# Substitutions in a minibinder against a viral tail completion protein

A methionine, flanked by two lysines on a helix, offered a nonpolar side chain amid the charged residues of this site on a viral tail completion protein. The binder was a helical minibinder of 63 residues. Every structure and binding effect described here was predicted by computation, and none was measured.

Target sequence: MENNEYQWVSDFKVKIASYLKMKIPQSHPKAYVTDKSKDLSDPTFPTVYFHAMPFTETGQDLEARSVNGITASYQVDVITNKSQEEAEAIMSTVAGLFKRLRFQITSMPEFNNTSQDTYRSTARFRRTVGADDTL

Starting binder sequence: QNEESEEERFYNYMREFFRKKYGEEGAELYERLVAEDYDYATIYKIFKKRFGFNDADLDELLR

Structure prediction before any mutation:
């Protein structure tokens, strides 16, 4: 029964993962969308790697006895071997999806891979969400 | 162990999603496509062709 206090957080993560995995390929059919870091050791191109950073509790509960809200944070890395324009186009789609999910973009650092044959775009997204919030 | 649990939750979520929309036929189709290792772009196209699944239906994944 104690898992029920955090079930909605697990459900929230599953909904986001399912949405990104199904939605991103609609605009970018060759994009491999994954939340598993092991897929980066021998990546296909283009790859969209997303992962949840550690969530923190934010609560309206004055007694702090239950999880009423969290700050959800994601980092997304788009990695391609074609061009920086492709990396940015895919990230623009990703950012649009996170904006529809009411996330705020908090960081969009650009950096190159150590290889001259790859292009990368990285962004971070954040939203405070409660158990009763709709996506 | 936890990663397997998360993958089981994703699989079950998607299967139940398609069962709710298209009955046992939808759930069984999803199970088969996953067992045959189809990617999600292909799964979308198959459901689009078979059932008219579309972008508006994708938004229901969030509900």
């Amino acid at each position: 029964m104690e898992n029920n206090e955090y079930q909605w957080v697990s459900d929230f993560k599953v909904k986001i993962a399912s949405y990104l995995k199904m939605k991103i390929p609609q605009s970018h059919p060759k994009a491999y969308v994954t939340d598993k870091s092991k897929d980066l050791s021998d990546p296909t191109f283009p790859t969209v790697y997303f992962h949840a950073m550690p969530f923190t509790e934010t609560g309206q509960d004055l007694e702090a006895r239950s999880v009423n809200g969290i700050t959800a944070s994601y980092q997304v890395d788009v990695i391609t071997n074609k061009s920086q324009e492709e990396a940015e186009a895919i990230m623009s789609t990703v950012a649009g999806l996170f904006k529809r999910l009411r996330f705020q973009i908090t960081s969009m650092p650009e950096f190159n891979n150590t290889s001259q044959d790859t292009y990368r775009s990285t962004a971070r997204f954040r939203r405070t969400v409660g158990a009763d919030d709709t996506l | 162990q936890n990663e397997e649990s998360e993958e089981e939750r994703f699989y079950n979520y998607m299967r139940e999603f398609f069962r709710k929309k298209y009955g046992e036929e939808g759930a069984e189709l999803y199970e088969r496509l996953v067992a045959e290792d189809y990617d999600y772009a292909t799964i979308y196209k198959i459901f689009k062709k078979r059932f008219g699944f579309n972008d508006a239906d994708l938004d229901e994944l969030l509900r």

That methionine, target M22, was surrounded by binder M14, Y40, Y44, L58 and L61. The binder's first helix ran past target V14 and S18, while its fourth reached target Y19, K23 and R100. Each candidate was made from the baseline, meaning the best design up to that point, and compared with it.

## Candidate 1: Y13T

Binder Y13, in helix 1, lay against target V14, K15 and S18. With threonine there, the candidate ranked far worse and was dropped. It could not be placed reliably on the target, perhaps because a short, branched side chain cannot cover the same surface as a ring.

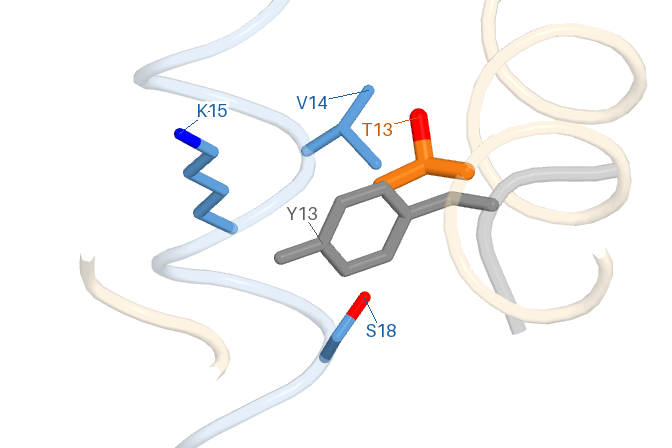
Y13T beside target V14, K15 and S18, with the old side chain gray, the new one orange and target residues blue. Here and below, any dashes link polar atoms that lie close in one sampled model; a bond that most other predictions lack is treated as absent in the text.

## Candidate 2: F10N and Y44K

Binder F10 in helix 1 touched target S18 and K21, and binder Y44 in helix 3 touched target M22 and Q26. Changing them to asparagine and lysine was predicted to weaken binding greatly, so the baseline stayed. No dependable arrangement of the complex emerged. Lost aromatic surface was a plausible cause, though neither substitution was isolated.

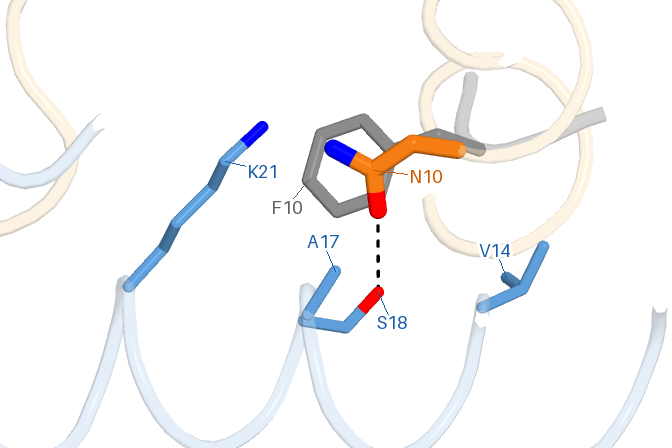
F10N with target V14, A17, S18 and K21.

## Candidate 3: F10A

Alanine alone replaced binder F10, removing the ring beside target S18 and K21. The candidate ranked about the same and was not adopted. A10 touched target V14 and binder Y40 reached target S18, while binder Y13 and L61 lost contact with target S18 and M22, respectively. The ring at position 10 appeared dispensable.

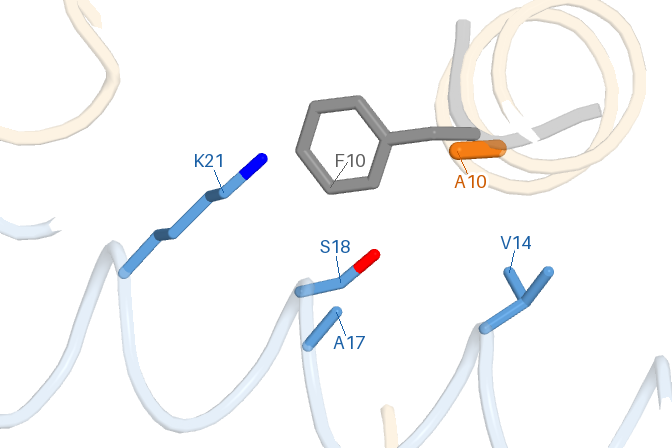
F10A with target V14, A17, S18 and K21.

## Candidate 4: Y40E

Binder Y40, in helix 3, rested against target K21 and M22. Glutamate in its place was expected to hurt, and tyrosine was kept. E40 reached the same two residues but formed no salt bridge with the lysine. A carboxylate probably suited the methionine and the lysine's hydrocarbon stem poorly.

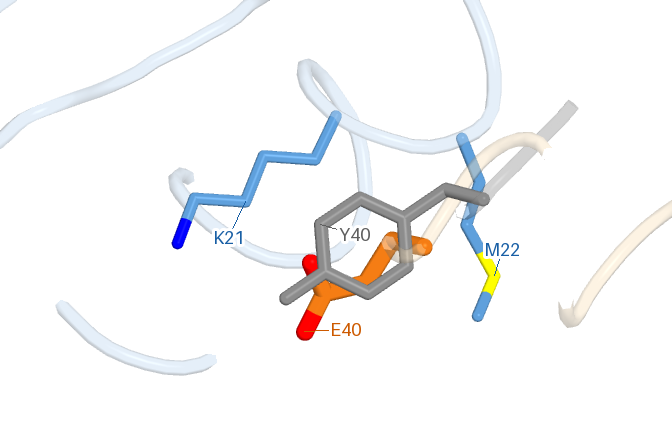
Y40E next to target K21 and M22.

## Candidate 5: D59E

In helix 4, binder D59 made a hydrogen bond to target Y19 and a salt bridge to target R100. Lengthening it to glutamate was predicted to strengthen binding, and this candidate became the baseline. E59 kept both interactions and also leaned against target Y19. Its extra methylene likely supplied that contact, and glutamate generally suits helices better than aspartate.

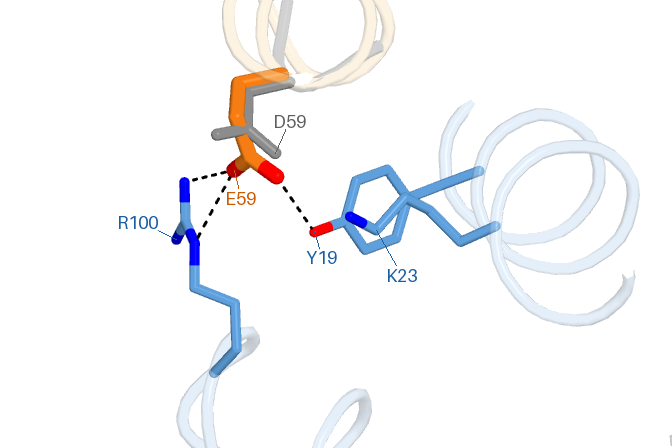
D59E with target Y19, K23 and R100.

## Candidate 6: F10N and Y13F

Binder F10, beside target S18 and K21, became asparagine, while binder Y13, against target V14, K15 and S18, became phenylalanine. The pair ranked worse and was set aside. N10 hydrogen-bonded to target S18 and F13 kept the tyrosine's partners, but binder R9 lost target V14 and binder L61 lost target M22. Either asparagine's poor fit in helices or the missing hydroxyl could have contributed.

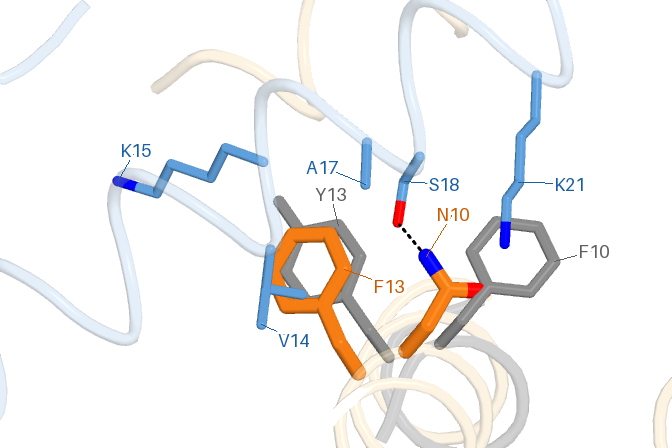
Y13F and F10N with target V14, K15, A17, S18 and K21.

## Candidate 7: L61H

Histidine replaced binder L61, a helix 4 residue touching target S18 and M22. This was predicted to destabilize the complex severely, and leucine stayed. H61 met target K15 and hydrogen-bonded to target S18, but left the methionine. Among other shifts, binder E59 lost its hydrogen bond to target Y19, and binder L62 lost target L101. The new polar contact apparently could not repay the disturbed nonpolar packing.

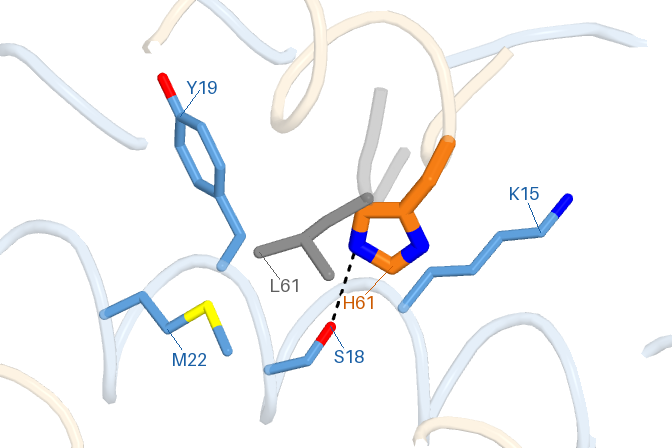
L61H among target K15, S18, Y19 and M22.

## Candidate 8: F53Y and D55Q

Binder F53, in a loop, only grazed target M22, and binder D55, in helix 4, had marginal contact with target K23 and Q26 in this baseline. Substituting tyrosine and glutamine was expected to hurt, so neither was retained. Y53 remained peripheral, whereas Q55 hydrogen-bonded to both target neighbours and binder E59 gained a salt bridge to target K23. These gains did not explain the decline, although binder R9 did lose target V14.

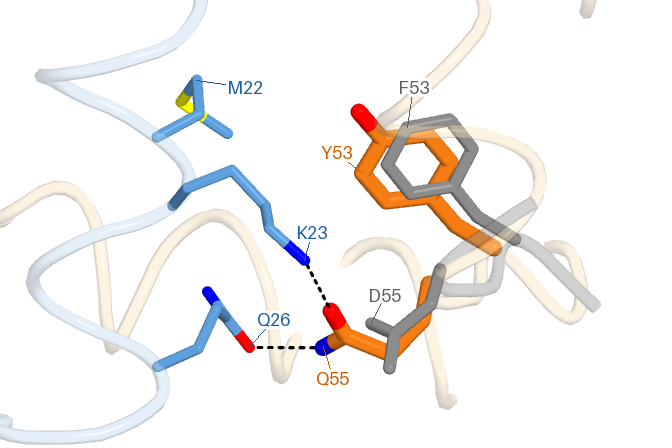
D55Q and F53Y with target M22, K23 and Q26.

## Candidate 9: L58F and E59I

Binder L58, in helix 4, sat against target M22, K23 and Q26, and binder E59 engaged target Y19 and R100. With phenylalanine and isoleucine in their places, the candidate ranked far worse and was discarded. Its position on the target was uncertain. Isoleucine cannot form a salt bridge and the ring may have fitted badly, but this pair could not separate those effects.

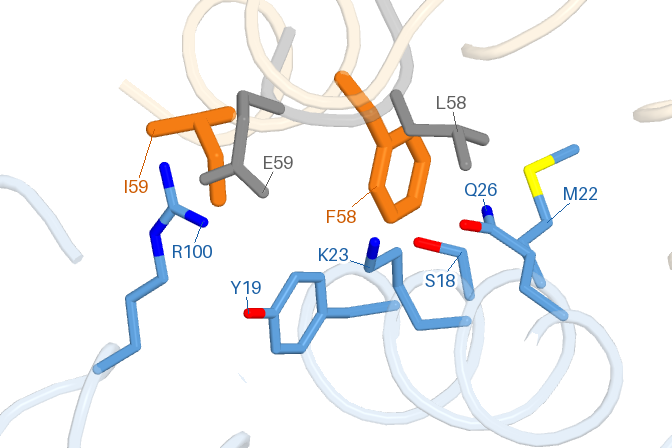
L58F and E59I with target S18, Y19, M22, K23, Q26 and R100.

## Candidate 10: M14S

Binder M14 reached from helix 1 to target M22. Shortening it to serine was predicted to weaken binding sharply, leaving the baseline unchanged. No trustworthy binding geometry was found. A small polar side chain probably left a gap in the nonpolar cluster between the two proteins.

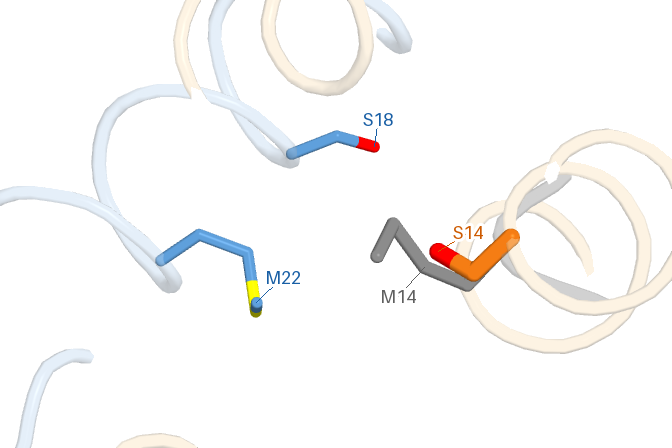
M14S near target S18 and M22, with the variant laid onto the earlier design's pose.

## Candidate 11: E3D

Binder E3, in the loop at the start of the chain, had no persistent target contact. Aspartate there left the ranking essentially unchanged and was not carried forward. D3 found no lasting partner either, consistent with a conservative change away from the interface.

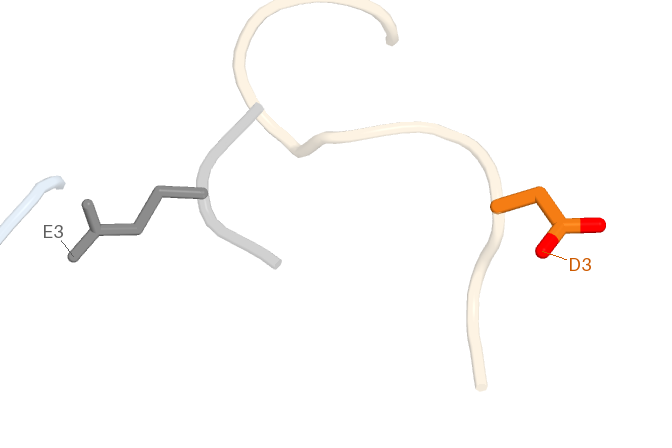
E3D, with the old binder laid onto the new pose and no target residue close enough to draw.

## Candidate 12: Y13F and A41G

Phenylalanine replaced binder Y13, against target V14, K15 and S18, and glycine replaced binder A41, which brushed target P25 and P29 from helix 3. Together they were predicted to destabilize the complex, and the baseline held. F13 kept the same partners, G41 skimmed target P25, and binder L61 lost target M22. Both candidates containing Y13F had now ranked worse, hinting that the hydroxyl mattered, though Y13F was never tested alone.

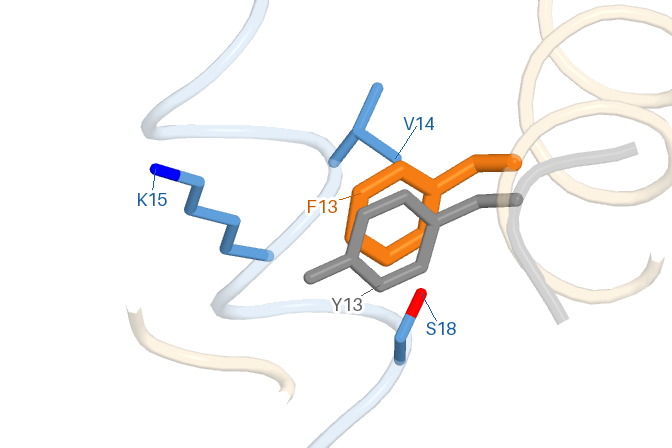
Y13F against target V14, K15 and S18.

## Candidate 13: L58F

Binder L58, in contact with target M22, K23 and Q26, became phenylalanine with no accompanying change. The candidate ranked far worse and was dropped. F58 touched the same residues, but the backbone hydrogen bond between binder R63 and target K15 disappeared. The bulkier ring may have displaced the end of helix 4. This substitution alone could have accounted for the outcome of candidate 9.

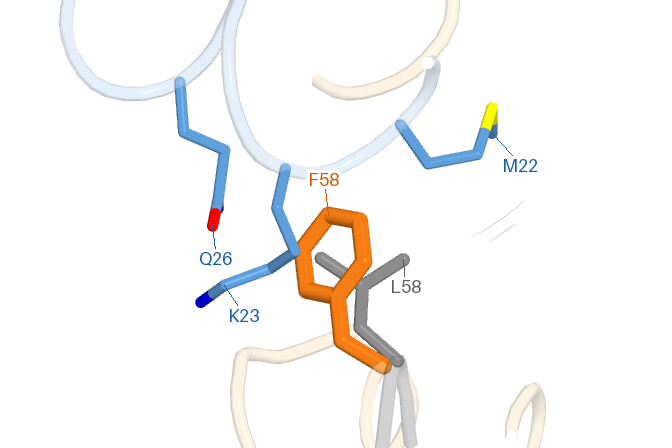
L58F against target M22, K23 and Q26.

## Candidate 14: L58Y

Tyrosine took the place of binder L58 beside target M22, K23 and Q26. It was expected to hurt badly, so leucine remained. The binder had no reliable placement on the target. With both aromatic replacements faring poorly, the space seemed to fit leucine's size and shape more readily than a rigid ring.

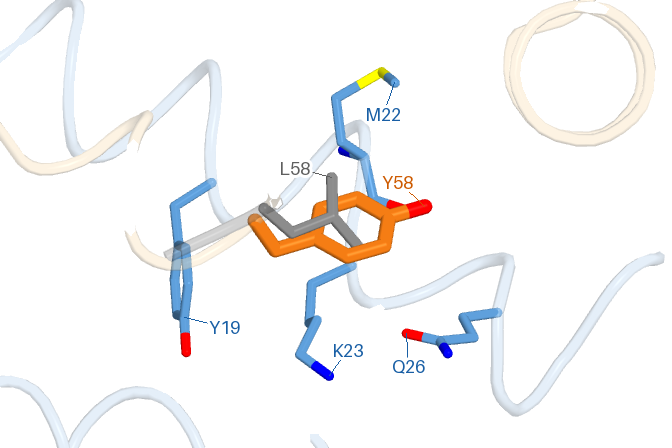
L58Y with target Y19, M22, K23 and Q26.

## Candidate 15: R9Y

Binder R9, in helix 1, touched target V14 in the baseline. Tyrosine there was predicted to stabilize the complex and joined D59E in a new baseline. Y9 hydrogen-bonded to target Q7 and D11 and lay across target S10 and V14, so the gain plausibly came from a ring carrying a polar tip.

Nearby, binder E6 gained a salt bridge to target K13 and no longer sat close to the like-charged target D35. Binder F10 exchanged target K21 for V14 and A17, and binder Y13 lost target K15.

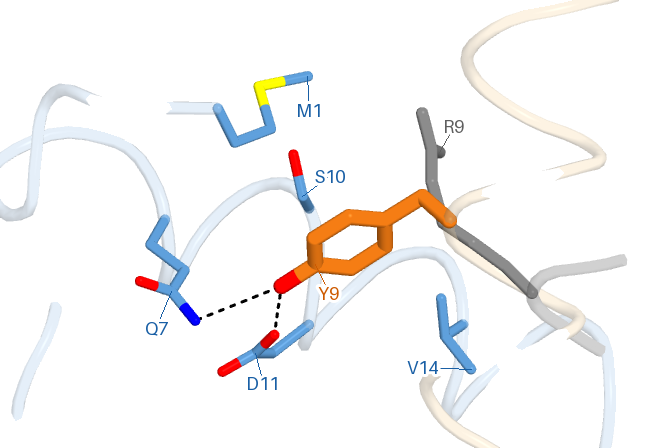
R9Y with target M1, Q7, S10, D11 and V14.

## Candidate 16: Y40K and F53L

Binder Y40, against target K21 and M22, became lysine, and binder F53, at the fringe of target M22, became leucine. A large weakening of binding was predicted, and the pair was rejected. The complex could not be modelled with confidence. Repulsion from target K21 was one possible cause, and disturbed packing around the binder's loop was another.

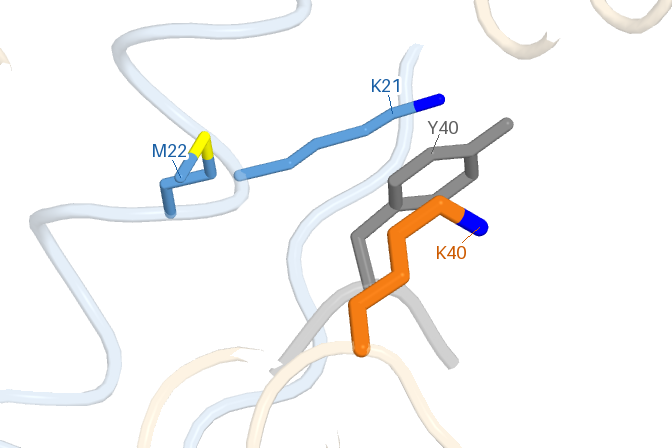
Y40K next to target K21 and M22.

## Candidate 17: Y40M and A41G

Methionine replaced binder Y40, against target K21 and M22, and glycine replaced binder A41, which by now rested on target P25. The candidate ranked better, and both substitutions entered the baseline. M40 kept the tyrosine's partners, while G41 made only glancing contact with target K21, M22 and P25. A flexible, uncharged chain at position 40 may have fitted this patch more closely, but neither substitution was tested alone and the credit could not be assigned.

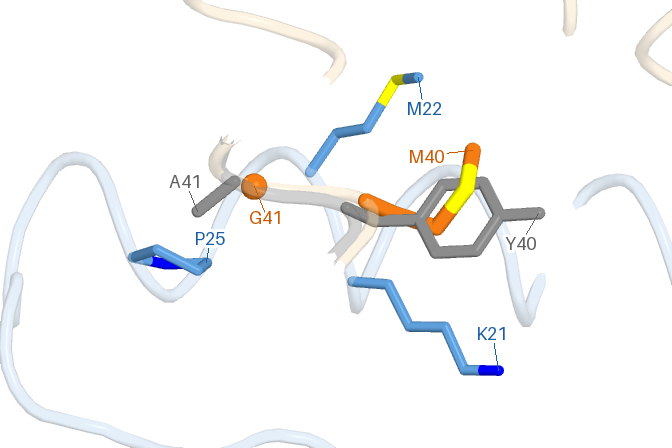
Y40M and A41G with target K21, M22 and P25.

## Candidate 18: M14W and D55T

In this baseline, binder M14 touched target V14 and S18, and binder D55 made a salt bridge to target K23 and a hydrogen bond to target Q26. Changing them to tryptophan and threonine was predicted to destabilize the complex greatly, and neither was kept.

W14 added contact with target M22 and a hydrogen bond to target S18. T55 touched target M22 and K23 but lacked both polar interactions. Several neighbours shifted, with binder Y44 losing target Q26 and binder L58 losing target K23. Crowding by tryptophan, the missing charge, or both could have been responsible.

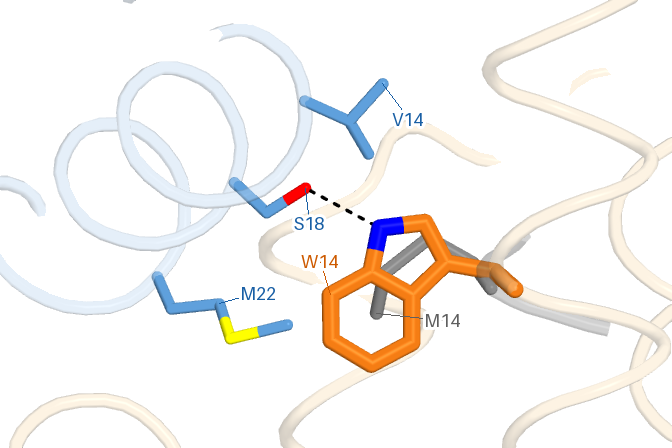
M14W with target V14, S18 and M22.

## The final design

Candidate 17 was the best design overall. It carried R9Y, Y40M, A41G and D59E, ranked far better than the starting binder, and had a confidently predicted interface.

Final binder sequence: QNEESEEEYFYNYMREFFRKKYGEEGAELYERLVAEDYDMGTIYKIFKKRFGFNDADLEELLR

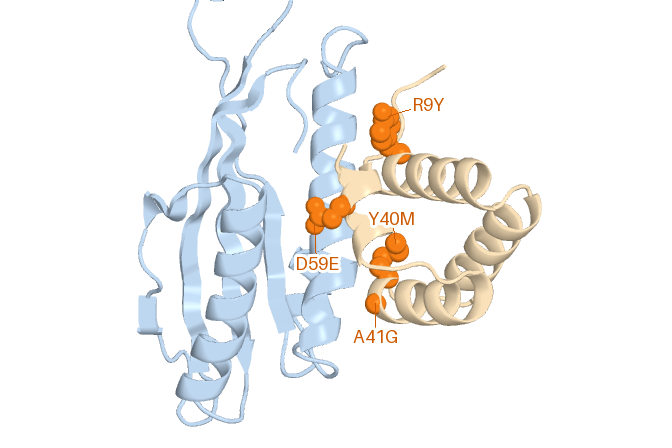
The whole final complex, with the target pale blue, the binder pale orange and side chains that differ from the start as orange spheres.

## What the predictions favored against this target

The predictions favored moderately sized nonpolar side chains along the target helix from V14 to M22. The clearest cases were binder L58, where aromatic rings ranked far worse, and binder L61, where histidine did. Binder position 14 favored methionine over serine and possibly over tryptophan. Binder position 40 favored an uncharged side chain, with methionine ranking best alongside G41. Binder Y44 and L62 extended this surface, although neither was varied alone.

On binder helix 1, tyrosine was favored at position 9, where it combined packing with hydrogen bonds to target Q7 and D11, and at position 13, over target V14. Binder position 10 tolerated alanine. Around the edge, the final model paired binder E6, E7, D55 and E59 with target K13, K36, K23 and R100, respectively. Only position 59 of these was tested alone, and it favored glutamate over aspartate.

The predictions argued against small polar residues at binder positions 13 and 14, charge at 40, aromatic rings at 58 and histidine at 61. They also gave no support to trading nonpolar side chains for a hydrogen bond to target S18, since every candidate that gained one ranked below its baseline.